Redesigning a minibinder against a GyrI-like protein

The target is the GyrI-like small molecule binding domain-containing protein from a Methanophagales archaeon.

Target sequence: MKLAESGEVKVKTTKPQEVAFAVHKGSYQKLGEVFGKLVQWMEENRYAIVGPSVTVCYNDPHTTPEEELVSECQFPVRKRR

Starting binder sequence: SNNMLDVEISKENGKLYLSIQGEKYRISKKYKNPFEVNSMVLGAYAKGDREELRRVLKKVLSELSDEEIDEIVDVMLSVSGPVVAVMNLPPYQ

Predicted starting complex, target first:
């Protein structure tokens, strides 16, 4: 495994990645609960986590009412045999 | 660019770190659950209340001085737009 040199810019193509995800509407303070439900669902459905989780918060929370905030919690996964 | 807040939580050598806009800070040892920290920080940021964000960051980054915390708060509150938060943790914890 070779890292690119410092300051070097490159292009690479990555392969498709399955993602287990849940959309959350409301306060970001509830995101831990959303991730908890995701993990439980993955365990029950035999998916393994294979990388970093991601939270995408689609709105600017400073100009969006709290109840209208939309976020998406994601885990990259692979189905277990 | 200040069009997106970029948050990362990572774990290196058993220690948790919080990165805000590419600057990395040690998370207080009292916090073991990175998902808890993620929701605390994002929740506080979303409120738009400087004092609430300051209070939460002082708890999470308890080794930083008040001045260092205020600088982070200033950076975070200068951002307009969406948030991307990544938890870069060892797989299969």
């Amino acid at each position: 495994m070779k890292l690119a040199e410092s300051g070097e810019v490159k292009v690479k193509t990555t392969k498709p990645q399955e993602v287990a995800f849940a959309v959350h509407k409301g306060s970001y303070q509830k995101l831990g609960e959303v991730f908890g439900k995701l993990v439980q669902w993955m365990e029950e459905n035999r998916y393994a986590i294979v990388g970093p989780s991601v939270t995408v918060c689609y709105n600017d929370p400073h100009t969006t009412p709290e109840e209208e905030l939309v976020s998406e919690c994601q885990f990259p996964v692979r189905k277990r045999r | 660019s200040n069009n997106m807040l970029d948050v990362e939580i990572s774990k290196e050598n058993g220690k948790l770190y919080l990165s805000i806009q590419g600057e990395k800070y040690r998370i207080s040892k009292k916090y073991k659950n990175p998902f808890e920290v993620n929701s605390m920080v994002l929740g506080a940021y979303a409120k738009g209340d400087r004092e609430e964000l300051r209070r939460v960051l002082k708890k999470v980054l308890s080794e930083l001085s008040d001045e260092e915390i205020d600088e982070i708060v200033d950076v975070m509150l200068s951002v307009s737009g969406p948030v991307v938060a990544v938890m870069n943790l060892p797989p299969y914890q």

All structures and binding effects described here come from computation rather than measurement.

The first design swaps binder Ala46 to Leu and Pro82 to Leu. Ala46, on helix 1, rests against target Tyr28 and Pro61, and the loop residue Pro82 against target Tyr58. The predicted effect is negative, and the binder cannot be placed reliably. Leucine may be too bulky at 46, though either swap could be responsible.

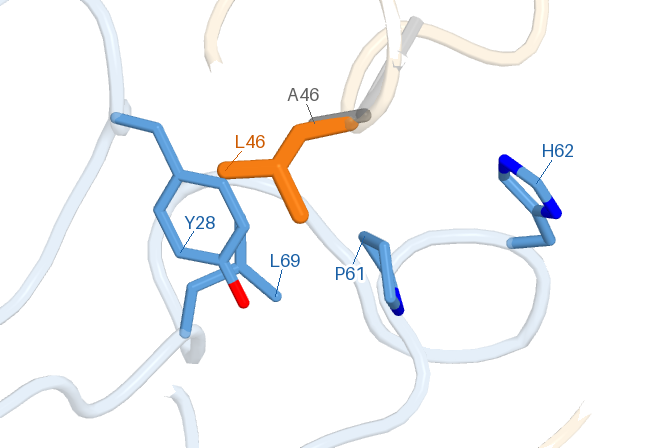
Ala46 to Leu, overlaid on the earlier pose near target Tyr28 and Pro61, with the old side chain gray, the new one orange and target residues blue. Only one of the repeated predictions is pictured each time, with dashes for its possible hydrogen bonds; the text goes by what most predictions agree on, which may be fewer bonds.

Next come Tyr45 to Ser, Leu77 to Lys and Ala85 to Ser. Tyr45 lies against target Pro61 and His62, its backbone hydrogen-bonding to that histidine, which Leu77 only grazes. Ala85, on strand 4, pairs backbones with target Thr55. The predicted effect is negative, with no dependable pose. Losing the tyrosine's broad ring is one plausible cost.

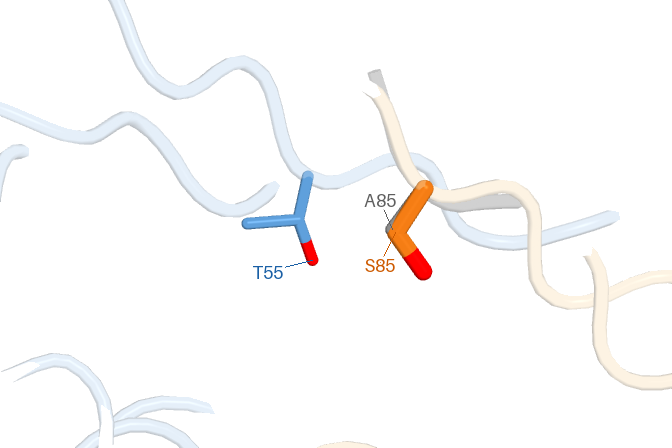
Ala85 to Ser, overlaid on the earlier pose beside target Thr55.

Leu42 to Ile and Tyr45 to Met alter the helix residues that meet target Tyr28 and the target's Pro61–His62 loop, respectively. Here the predicted effect is negative and the docking uncertain. Both replacements are hydrophobic, which suggests that shape also matters in at least one position.

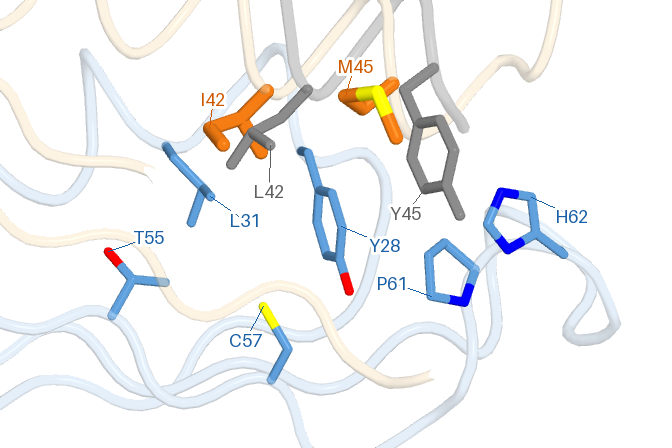
Leu42 to Ile and Tyr45 to Met, with target Tyr28, Pro61 and His62.

Pro82 to Asn and Val83 to Tyr change the proline on target Tyr58 and the valine that meets target Cys57 through both side chain and backbone. The pair has a negative predicted effect and yields no convincing complex. Asparagine may loosen the loop, or tyrosine may crowd the paired strands.

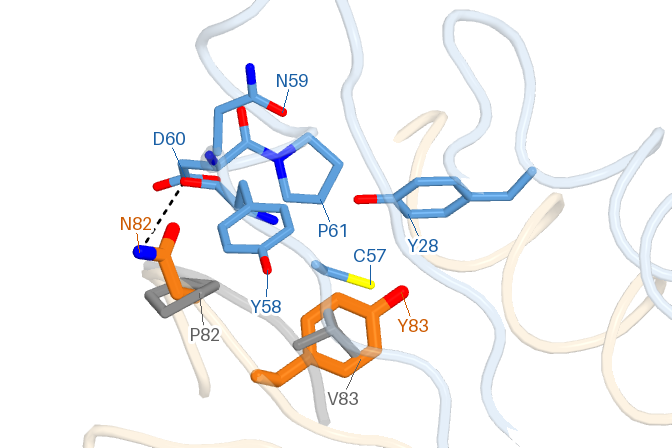
Val83 to Tyr and Pro82 to Asn, with target Tyr28, Cys57 and Tyr58.

Another design combines Gly48 to Arg, Leu77 to Phe and Met87 to Lys. The first two positions brush target His62, while Met87 contacts target Phe35 and pairs backbones with target Ser53. The predicted effect is negative. No reliable pose emerges, but a charge beside the phenylalanine could be costly.

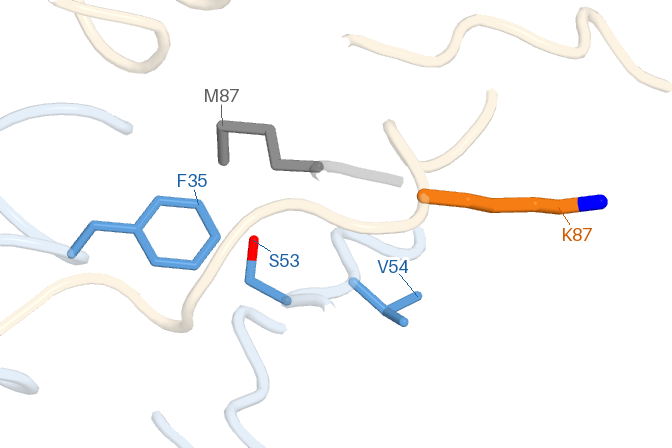
Met87 to Lys, overlaid on the earlier pose near target Phe35 and Ser53.

Met40 to Asn and Glu51 to Lys, at positions without steady target contacts, accompany Val83 to Ile, opposite target Cys57. The predicted effect is strongly positive, and this design replaces the start as the incumbent. Ile83 keeps the valine's contacts and also reaches target Tyr28, probably through its extra carbon. Asn40 grazes target Gln29, and Lys51 makes no lasting contact. In the binder's tail, Tyr92 gains target Gly51 and Pro52, and Gln93 hydrogen-bonds to target Arg80. No single swap can be given the credit.

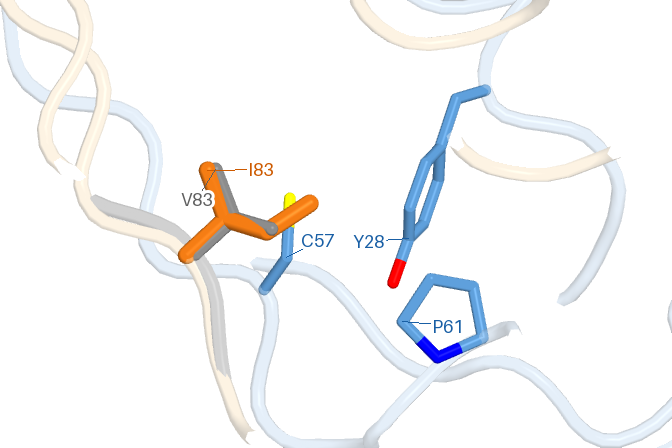
Val83 to Ile, with target Tyr28, Cys57 and Pro61.

On that background come Phe35 to Tyr and Asn38 to Leu. The binder's Phe35 sits against the target's own Phe35 and Phe75, while Asn38 skims target Phe35 and Thr55. The predicted effect is positive, so both swaps join the incumbent. Tyr35 keeps both aromatic partners, and Leu38 settles onto target Phe35, which binder Met87 leaves. Binder Ser39 also gains target Leu31. Leucine plausibly suits this greasy patch better than a polar amide does.

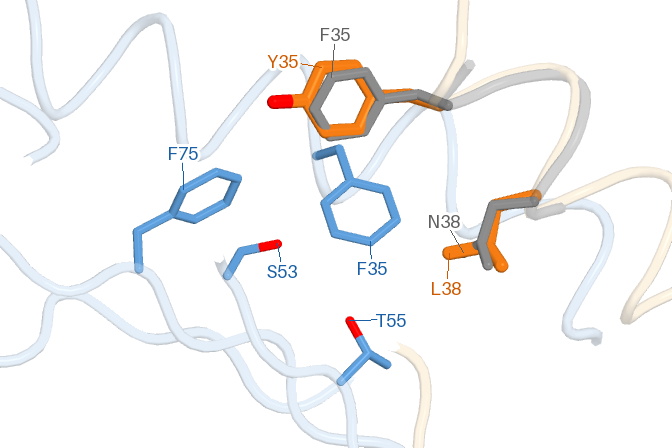
Phe35 to Tyr and Asn38 to Leu, with target Phe35, Thr55 and Phe75.

Leu42 to Phe, Val84 to Leu and Ala85 to Val all add bulk. Leu42 contacts target Tyr28, Val84 brushes target Val54 and Thr55, and Ala85 pairs with that threonine. The predicted effect is strongly negative. Phe42 adds target Leu31, Val85 presses on target Thr55, and the helix gains hydrogen bonds, but binder Ser39, Ala46 and Gln93 lose target Leu31, Tyr28 and Ala48, respectively. The larger side chains may shift the binder out of its better fit.

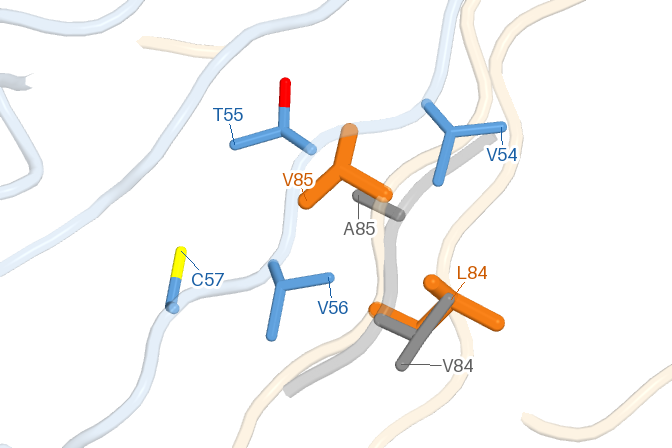
Ala85 to Val and Val84 to Leu, along target Val54 through Cys57.

The next swaps are Leu42 to Ser, Tyr45 to Leu and Gly81 to Glu. The two helix residues cover target Tyr28, Pro61 and His62, and the glycine's backbone hydrogen-bonds to target Asp60. A strongly negative predicted effect follows, without a trustworthy pose. Lost hydrophobic surface and repulsion from the aspartate are both possible causes.

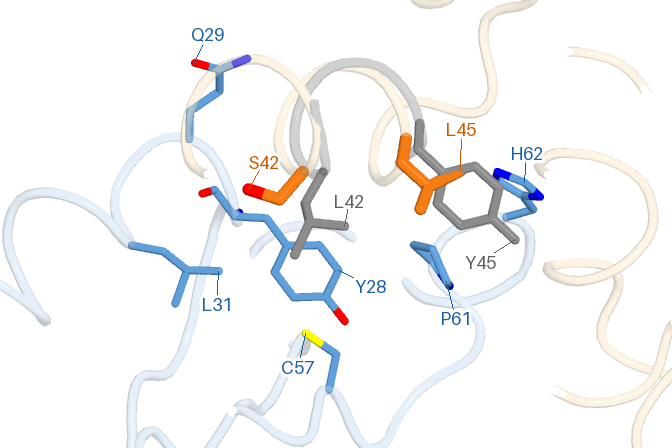
Leu42 to Ser and Tyr45 to Leu, overlaid on the earlier pose near target Tyr28, Pro61 and His62.

Ser39 to Ala and Ala44 to Gln change a serine lying against target Gln29 and Leu31 and an alanine just within reach of that glutamine. The predicted effect is strongly negative. Ala39 retains only target Leu31, Gln44 remains peripheral, and binder Tyr92 loses target Val50, Gly51 and Pro52. The local contacts do not explain that change in the tail.

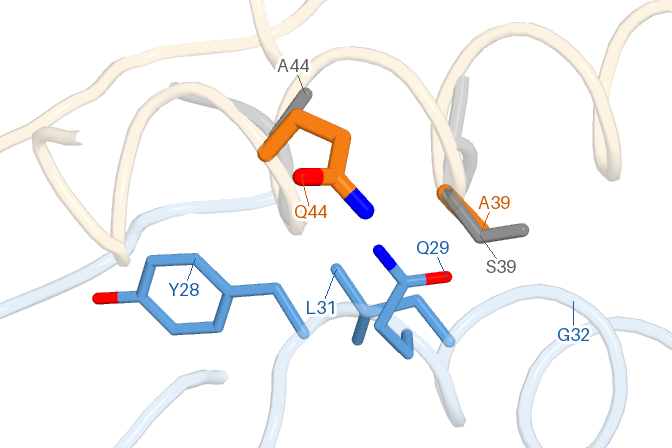
Ser39 to Ala and Ala44 to Gln, with target Gln29 and Leu31.

Ala46 to Lys and Ala85 to Asp put charges where one alanine meets target Tyr28 and Pro61 and the other pairs with target Thr55. Their predicted effect is strongly negative, leaving the binding mode unresolved. These sites probably offer too little room or water for charged groups.

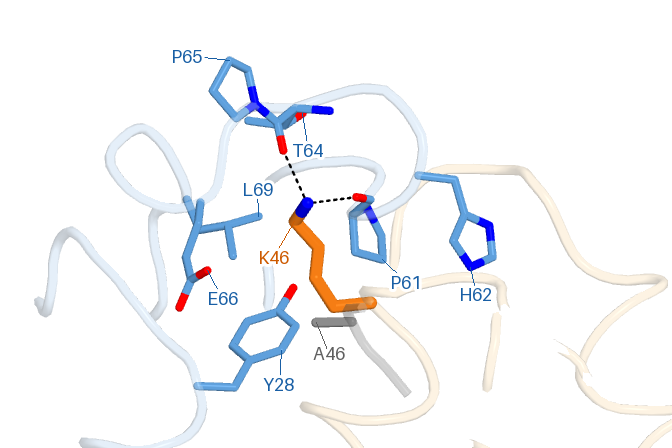
Ala46 to Lys, with target Tyr28, Pro61 and Glu66.

Gly43 to Glu, Ala46 to Ile and Leu77 to Ile come together. Gly43 skims target Tyr28 and Gln29, Ala46 rests on target Tyr28 and Pro61, and Leu77 grazes target His62. The predicted effect is strongly negative, and no clear placement results. Bulk at 43 or 46 could hold the helix away from the target.

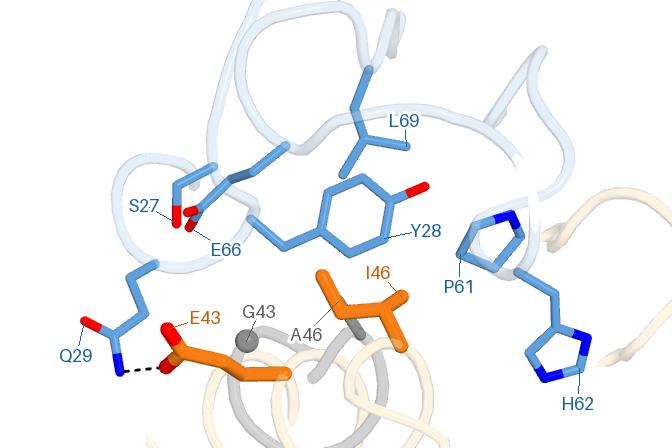
Ala46 to Ile and Gly43 to Glu, with target Tyr28, Gln29 and Pro61.

Gly81 to Asn and Val84 to Ala alter the glycine bonded to target Asp60 and the valine brushing target Val54 and Thr55. The predicted effect is strongly negative, with the pose in doubt. The loop may need glycine's backbone freedom, and alanine favors a strand less than valine does.

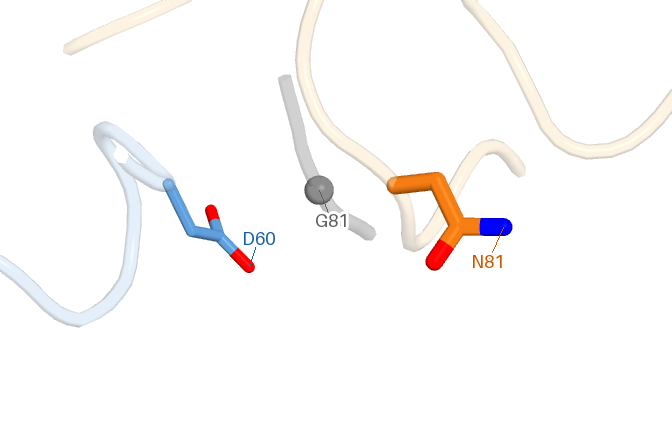
Gly81 to Asn, beside target Asp60.

Tyr35 to Glu replaces the ring on target Phe35 and Phe75, alongside Ala85 to Ser opposite target Thr55. This design has a negative predicted effect. Glu35 keeps target Phe35 but loses Phe75, while Ser85 adds a hydrogen bond to the threonine's backbone. That bond seemingly cannot repay putting a carboxylate on an aromatic patch.

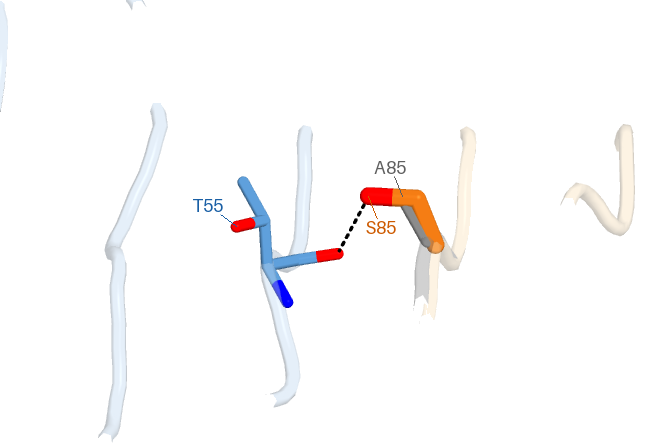
Ala85 to Ser, beside target Thr55.

Ala44 to Gln, Ala85 to Tyr and Val86 to His follow. Ala44 grazes target Gln29, Ala85 pairs with target Thr55, and Val86 skims target Pro52 through Val54. The predicted effect is strongly negative, with no credible docking. A tyrosine at 85 might pry the paired strands apart.

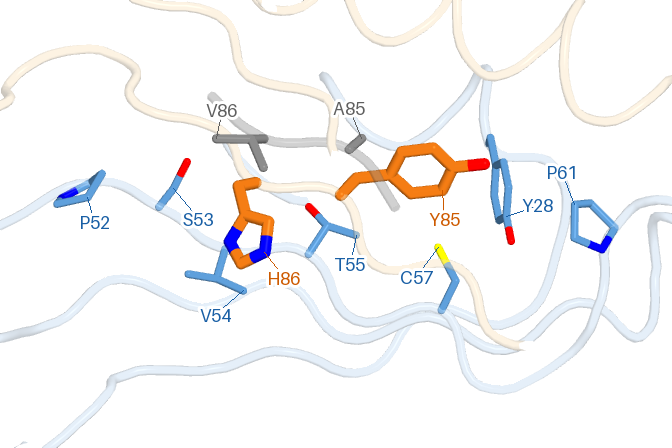
Ala85 to Tyr and Val86 to His, with target Tyr28 and Pro52 through Thr55.

Val79 to Leu, Ile83 to Val and Pro91 to Asp involve a light contact with target His62, the contacts with target Tyr28 and Cys57, and a position with no steady partner, respectively. The predicted effect is negative. Val83 no longer reaches target Tyr28, and binder Gln93 loses target Ala48, while contacts at 79 and 91 are unchanged. This supports a role for isoleucine's extra carbon without isolating it.

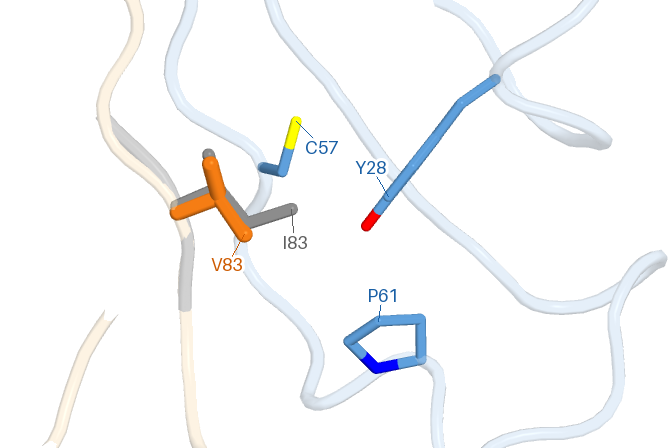
Ile83 to Val, with target Tyr28, Cys57 and Pro61.

Asn33 to Asp and Glu67 to Lys, both outside the steady interface, accompany Val84 to Glu, at the edge of target Val54 and Thr55. The predicted effect is roughly neutral, and the incumbent stays. Glu84 lies against target Val54, perhaps leaving its charge in water.

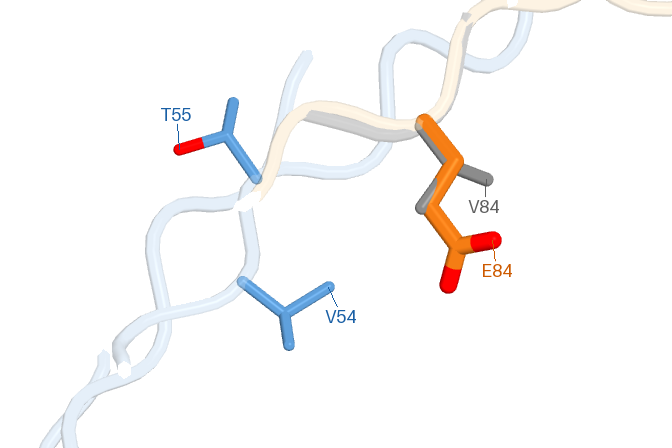
Val84 to Glu, with target Val54 and Thr55.

Tyr35 to Trp and Ser39 to Trp enlarge the residue on target Phe35 and Phe75 and the one on target Gln29 and Leu31. With an essentially neutral predicted effect, neither is kept. Trp35 holds both phenylalanines, Trp39 spans target Leu31, Gly32 and Phe35, and binder Ile83 gains target Pro61. However, binder Leu38 and Leu42 lose target Phe35 and Tyr28, respectively, so gains and losses may cancel.

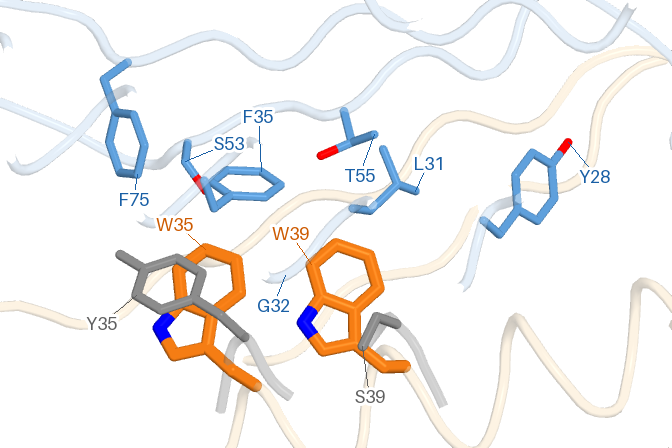
Ser39 to Trp and Tyr35 to Trp, with target Leu31, Gly32, Phe35 and Phe75.

Lys15 to Asn, on strand 2, and Pro90 to Lys, in the tail, change residues with no persistent target contact. The predicted effect is negative. Neither replacement finds a partner, and binder Gln93 loses target Ala48. The contacts explain little, though proline may help steady the tail.

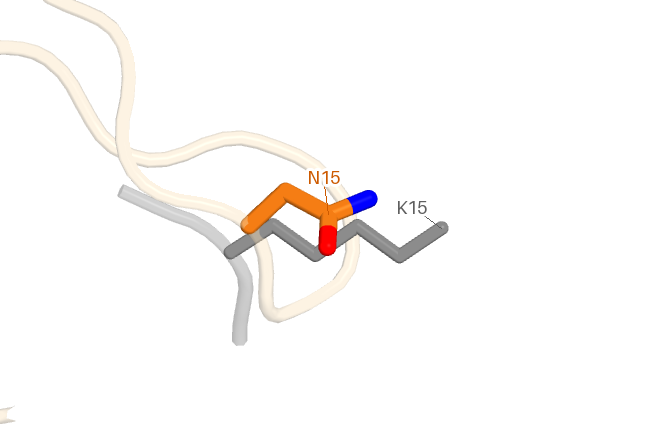
Lys15 to Asn, with no target residue near enough to draw.

The best design overall carries Phe35 to Tyr, Asn38 to Leu, Met40 to Asn, Glu51 to Lys and Val83 to Ile. Its predicted effect relative to the start is strongly positive, and its interface is modelled with confidence.

Final sequence: SNNMLDVEISKENGKLYLSIQGEKYRISKKYKNPYEVLSNVLGAYAKGDRKELRRVLKKVLSELSDEEIDEIVDVMLSVSGPIVAVMNLPPYQ

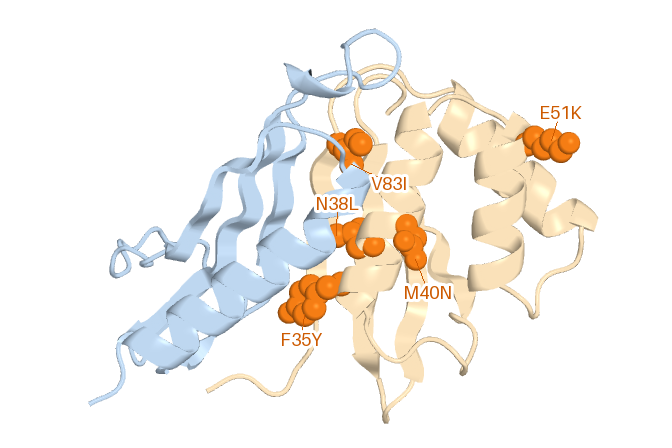
The whole final complex, with the target pale blue, the binder pale orange and side chains that differ from the start as orange spheres.

The predictions favor a binder that grips this target with a helix, a strand and a tail, although combined swaps make each residue's role an inference. On the helix, they favor an aromatic at 35 and leucine at 38 for the target's Phe35–Phe75 patch, Leu42 for target Tyr28, Tyr45 for target Pro61 and His62, and a small Ala46. Ser39 is retained, though tryptophan there is tolerated alongside Trp35.

Binder Gly81 and Pro82 lead into a strand whose residues 83, 85 and 87 pair backbones with target Cys57, Thr55 and Ser53. Isoleucine is favored at 83, where it reaches target Tyr28, and alanine at 85. In the tail, Tyr92 covers target Ile49 through Pro52, and Gln93 holds target Ala48, Ile49 and Arg78. The predictions argue against bulk at 46 or 85, charges facing the aromatic patch, replacing Leu42, Tyr45, Gly81 or Pro82, and buying new contacts at the expense of existing ones.